# Fitting a nanobody to a sulfurtransferase

How does a binder hold a surface that is partly oily and partly charged? This site on a sulfurtransferase from Gemmatimonadaceae sets methionines, leucines and tryptophans beside histidines, arginines and glutamates. Covering nonpolar groups generally pays, but burying a charge without a partner is costly.

The target sequence is: MPLDHRSAADVAALLATATPPVVIDVREQWEYDIAHLEGSVLIPLSTLPTRVDALDPTRTYALLCHHGMRSEMAGNWMAQHGFAQLINIDGGIDAWSVEVDPSLARY

The starting binder, a 122-residue nanobody, is: ELQLVESGGGLVQAGGSLTVSCAASGRISSLLFMAWSRQAPGKERELVAGILSDGGTSYADTVKGRFTISRDNAKNTLYLQMNSLKPEDTAMYYCAAERVVSRGGPRGEIYWGQGTQVTVSG

Structure prediction before any mutation:
Amino acid sequence: MPLDHRSAADVAALLATATPPVVIDVREQWEYDIAHLEGSVLIPLSTLPTRVDALDPTRTYALLCHHGMRSEMAGNWMAQHGFAQLINIDGGIDAWSVEVDPSLARY
Amino acid sequence: ELQLVESGGGLVQAGGSLTVSCAASGRISSLLFMAWSRQAPGKERELVAGILSDGGTSYADTVKGRFTISRDNAKNTLYLQMNSLKPEDTAMYYCAAERVVSRGGPRGEIYWGQGTQVTVSG
């Protein structure tokens, strides 16, 4: 399954459903400390190969980074490692702060 | 402000090798993430390879084992070594970089080059 690219607004709507995606934040800890989505799971990109066995491959995941590039890399990697339902959040948390939650600090 | 200029593209036979380079106008040692993307005619842009500031790398499945991303901080240059090239690798190859200012400064930005064409005949 190819990586599904969705806007921040579209992913926010998915989070309101009965079976929301799990948000994986692949940024660094210091970025997470500035601002993050509540309930997201922080897995910095470089640590993903060692952390992936804790993730249920049958779940839907929405991948988040600052502007969407690192999360795209993470999604491509996960698709090659048994994950079938993957969403990249276009524009990352920066787009989220504009489209969904303007109270998030931008950096 | 940060400018990225790709070079090294050209025509190569299938099975051949080619290295493309991306020269940055400023220091790349402070950049959080650099990457190569490609876009073939009529297709969507595809992230090919990425490298983090700590040296971690990742590759698209379509190029894994054939392509190697590397960076030279002293020369402010990003490289993509492409081996075992296939006609499907024909595309415009773009360099990208993410600059992030940790606090108090300008917002983080993504910078893109203008691309270099790689054509694989065969």

Every structure and every verdict on binding here comes from computation, with nothing measured. Each candidate makes one change to the reference, the best design so far. Numbering runs sequentially along each chain, not by an antibody scheme, and residues belong to the binder unless marked as the target's.

## Position 51 in CDR2

I51 only grazes target M73. Would I51F be likely to compromise the binder's hold?

Prediction: Unlikely; the hold would probably tighten greatly, and this candidate becomes the reference. F51 merely brushes target L45 and M73, but L52 now meets target P49 and W77, and S53 meets target S46. The ring may act indirectly, by settling CDR2 against the target.

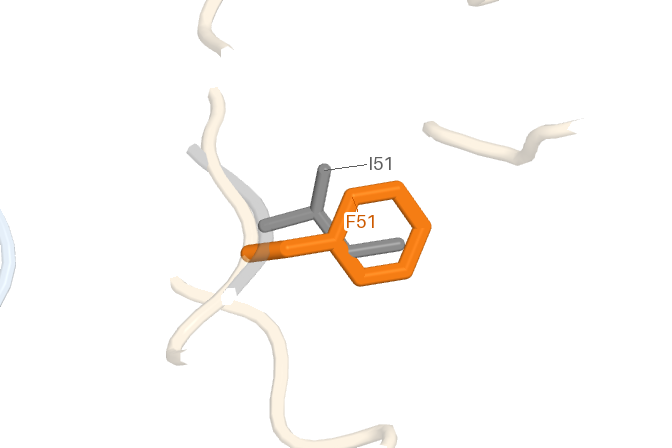
I51F, with the old side chain gray and the new one orange; target residues, blue in other close-ups, are too distant to be drawn. Here and below, any dashes link polar atoms that lie close in one sampled model; some don't hold up in repeat predictions, and the text doesn't count them.

F51 has only those glancing contacts. Is F51S expected to increase affinity?

Prediction: No; a large decrease is expected, so F51 stays. Serine makes no lasting target contact, and the contacts just gained by L52 and S53 disappear. This fits the idea that bulk here positions the neighbours.

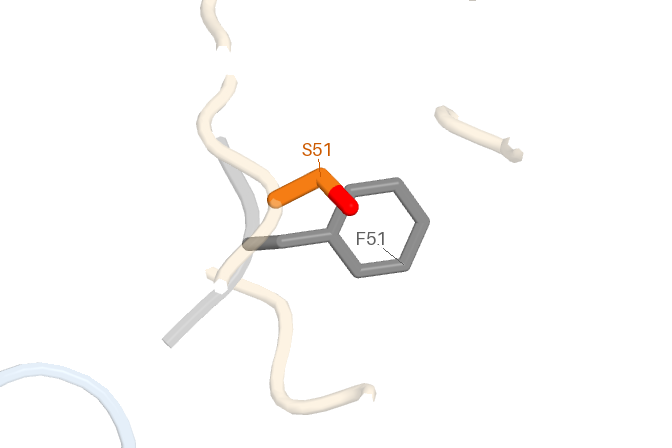
F51S, with no target residue near enough to be drawn.

## Position 107 in CDR3

R107 rests against target Y107, close to the like charge of target R106. Should we expect R107S to leave binding intact, or change it?

Prediction: Change it, much for the worse, so R107 stays. Serine finds no steady partner. Losing the packing against target Y107 may outweigh any relief from charge repulsion.

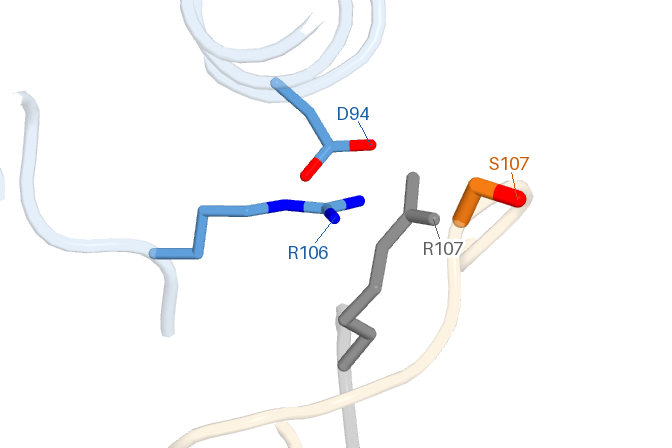
R107S beside target D94 and R106.

## CDR2 and the surface around target M73

S58 lies against target M73 and hydrogen-bonds to its backbone. Would S58F be likely to loosen the hold?

Prediction: Unlikely; the hold would probably tighten, and the reference now carries both I51F and S58F. The binder shifts, and F58 covers target L45, L48, P49, M73 and W77, while L32 gains target W30 and H66. Burying a broad nonpolar patch plausibly more than repays the lost hydrogen bond.

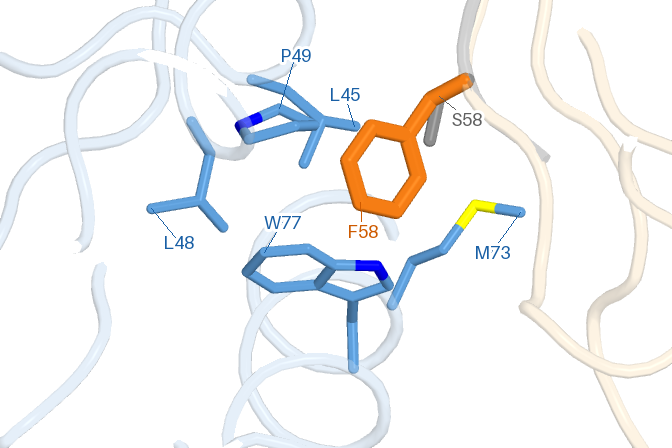
S58F among target L45, L48, P49, M73 and W77.

F58 spans that patch, from target L45 to W77. Is F58I expected to raise affinity?

Prediction: No; a steep fall is expected. Isoleucine keeps target L45, M73 and W77 but misses L48 and P49. A short, branched side chain apparently cannot match the reach of a flat ring.

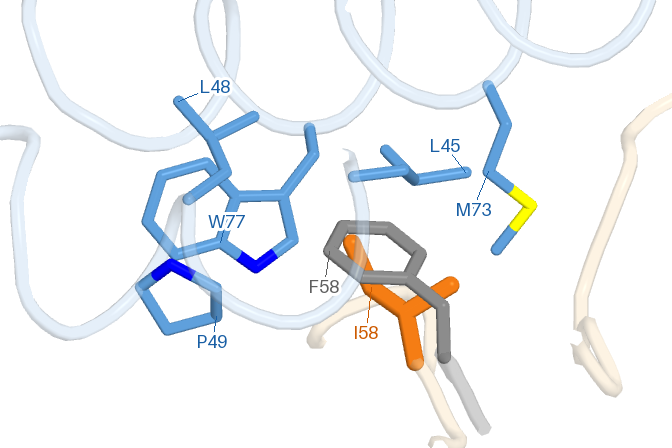
F58I among target L45, L48, P49, M73 and W77.

G56 makes only faint contact with target S46. Should G56P leave binding intact, or alter it?

Prediction: Alter it, for the worse. Proline meets target P49, but the binder moves and L32 loses target W30 and H66. Replacing flexible glycine with rigid proline may force a poorer fit elsewhere.

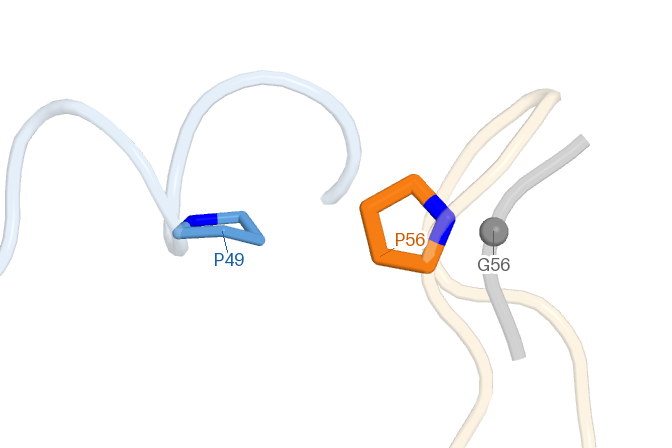
G56P beside target P49.

## CDR3 beside target Y107

V101 leans on target Y107. Would V101I be likely to compromise the hold?

Prediction: Unlikely; the hold probably stays about the same, and the reference keeps valine. I101 has no persistent target contact, while L32 picks up target E31. The valine's contact seems dispensable.

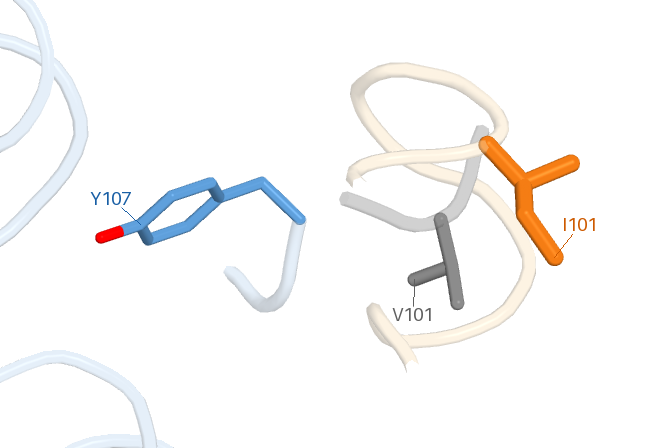
V101I beside target Y107.

## Position 33 in CDR1

F33 sits against target L45, M69 and R70. Is F33M expected to increase affinity?

Prediction: No; a large decrease is expected. Methionine keeps target M69 and R70 and trades target L45 for M73, while binder L47 loses target M69. A flexible chain probably fills this space less well than a rigid ring.

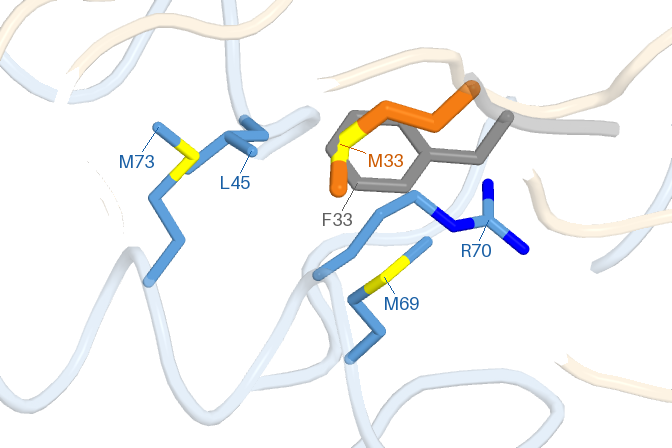
F33M with target L45, M69, R70 and M73.

F33Y adds a hydroxyl to the ring that meets target L45, M69 and R70. Should we expect binding to stay intact, or change?

Prediction: Change, and much for the worse. Y33 retains target M69 and R70 but not L45. Binder E98 also loses its salt bridge to target R70 and its hydrogen bond to the backbone of target H67. Making room for the hydroxyl may disturb that polar network.

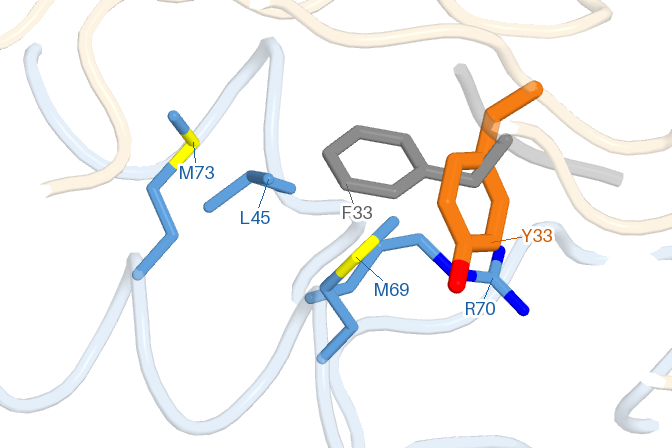
F33Y with target L45, M69, R70 and M73.

## CDR3 near target R106

In the present reference, R107 only skims target D94, A95, V98 and R106. Would R107S be likely to weaken the hold in this setting?

Prediction: Unlikely; the hold probably stays about the same, and the change is not adopted. S107 hydrogen-bonds to target D94 and R106. The same change is costly before S58F, perhaps because arginine there has packing against target Y107 to lose. A residue's worth can depend on how the whole binder sits.

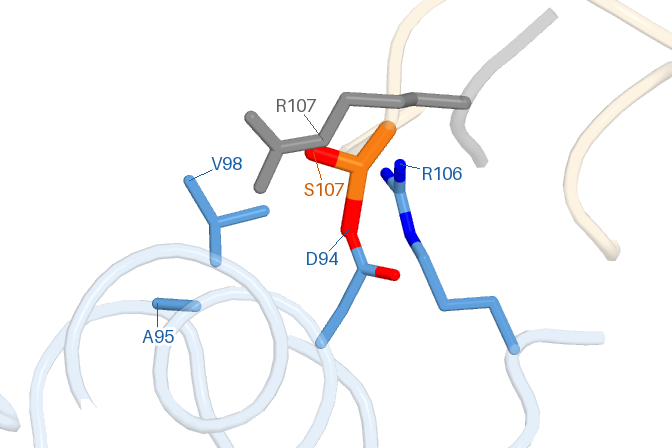
R107S with target D94, A95, V98 and R106.

## CDR2 facing target M73 and W77

F58 covers target L45, L48, P49, M73 and W77. Is F58E expected to improve affinity?

Prediction: No; a sharp drop is expected. Of those partners, glutamate keeps only target M73. Its charge favors water, and this nonpolar patch probably offers little in exchange.

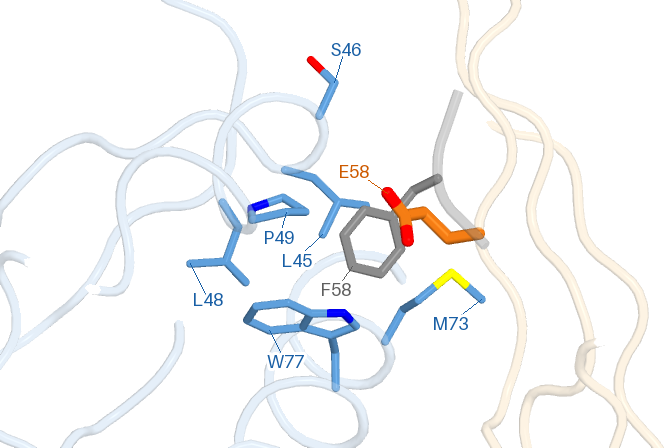
F58E with target L45, S46, L48, P49, M73 and W77.

G50 just reaches target M73. Should G50A leave binding intact, or change it?

Prediction: Leave it essentially intact, and glycine stays. The added methyl rests on target M73, while F33 loses target L45, L47 loses target E72, and E98 loses its bond to the backbone of target H67. Gain and losses may cancel. F33Y shares these losses, so they alone are unlikely to explain its decline.

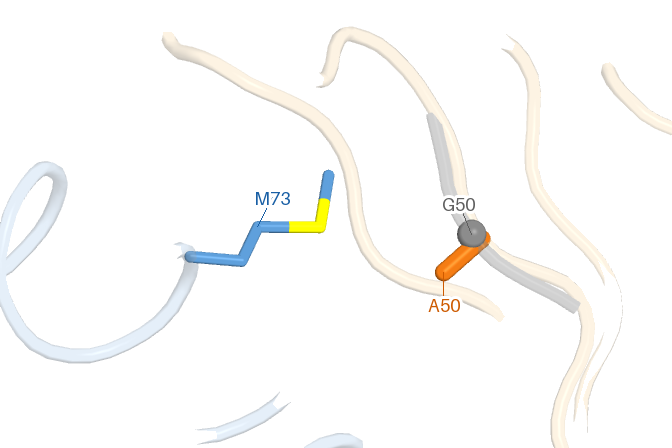
G50A beside target M73.

F58D puts aspartate where the ring meets target L45, L48, P49, M73 and W77. Would it be likely to compromise the hold?

Prediction: Yes, probably severely. The binder shifts, and D58 keeps only target M73 and W77 from that patch. As with glutamate, lost coverage and a poorly accommodated charge are the likely causes.

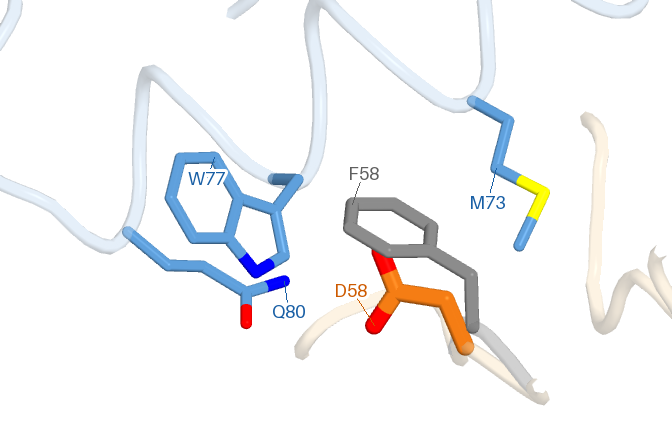
F58D with target M73, W77 and Q80.

## Position 32 in CDR1

L32 nestles against target W30 and H66. Is L32D expected to increase affinity?

Prediction: No; a decrease is expected. Aspartate keeps target W30, loses target H66 and lies near the negative charge of target E31. Binder E98 also loses a hydrogen bond to target H67. Repulsion and reduced packing may both contribute.

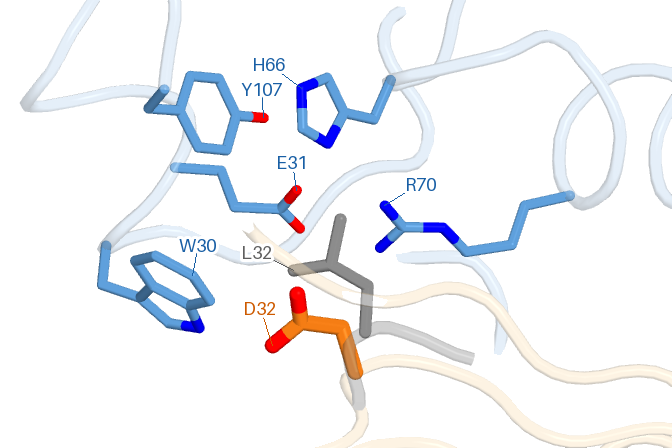
L32D with target W30, E31, H66, R70 and Y107.

## Arginines along CDR3

R99 lightly brushes target H66 and H67. Should we expect R99S to leave binding intact, or change it?

Prediction: Leave it intact, with no gain to carry forward. Serine brushes the same histidines, which suggests that the long, charged side chain adds little.

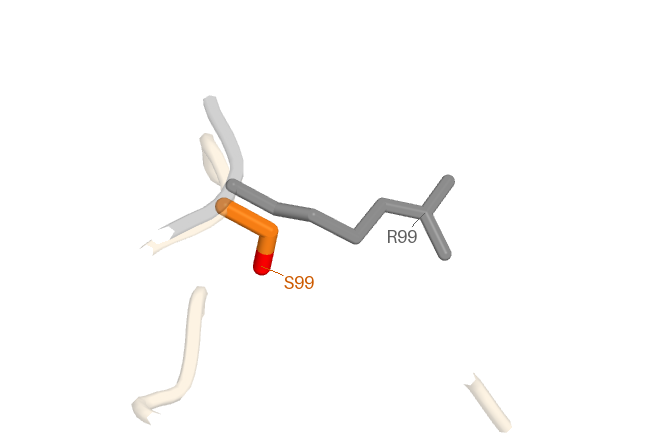
R99S, with no target residue close enough to be drawn.

R103 has no stable contact with the target. Would R103L be likely to loosen the hold?

Prediction: Unlikely; the hold probably remains much the same, and the reference stands. Leucine grazes target R106, L32 gains target E31 and R70, and V100 gains target W30. Extra contacts need not mean stronger predicted binding.

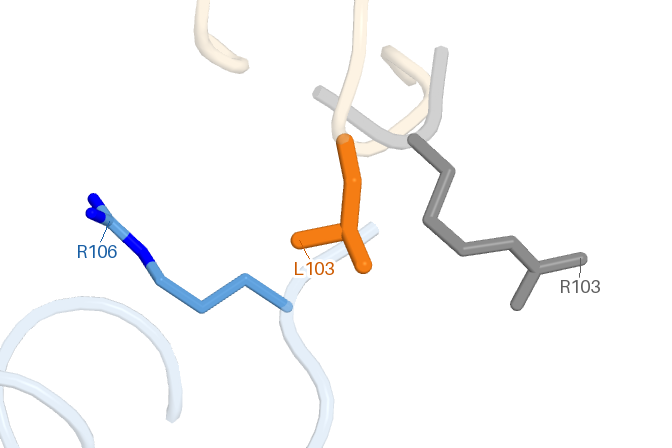
R103L beside target R106.

## Position 58 in CDR2

F58L exchanges the ring lying across target L45, L48, P49, M73 and W77 for leucine. Is it expected to increase affinity?

Prediction: No; a large decrease is expected. Like isoleucine, leucine keeps target L45, M73 and W77 but misses L48 and P49. Being nonpolar appears insufficient without the ring's size and shape.

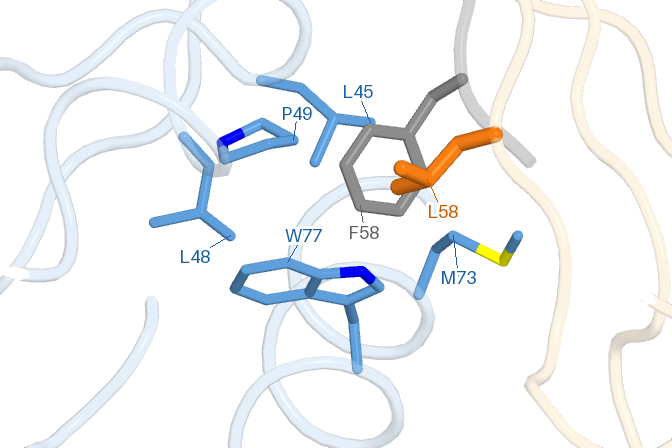
F58L among target L45, L48, P49, M73 and W77.

## The whole interface

The best design of the series carries I51F and S58F and is predicted to bind far better than the start, with a confidently modelled interface.

Its sequence is: ELQLVESGGGLVQAGGSLTVSCAASGRISSLLFMAWSRQAPGKERELVAGFLSDGGTFYADTVKGRFTISRDNAKNTLYLQMNSLKPEDTAMYYCAAERVVSRGGPRGEIYWGQGTQVTVSG

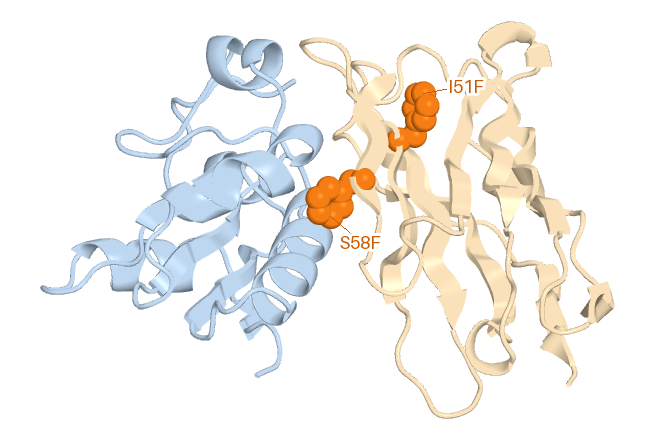
The final complex, with the target pale blue, the binder pale orange and the side chains that differ from the start as orange spheres.

What, then, does this target want? The predictions favor phenylalanine at three binder positions. F58 spans the nonpolar patch of target L45, L48, P49, M73 and W77. F33 fits against target L45, M69 and R70, and F51 seems to support CDR2 with little contact of its own.

Around them, the predictions prefer leucine to aspartate at 32, and glycine to proline at 56. In the model, E98 pairs with target R70 and hydrogen-bonds to target H66 and H67, while L47, A96, I110 and W112 surround target M69, though no candidate tests these residues directly. Positions 50, 99, 101 and 103 tolerate the changes tried, and 107 accepts serine only in the design carrying F58.

The predictions argue against acidic or smaller aliphatic side chains at 58, methionine or tyrosine at 33, serine at 51, and a negative charge at 32 beside target E31.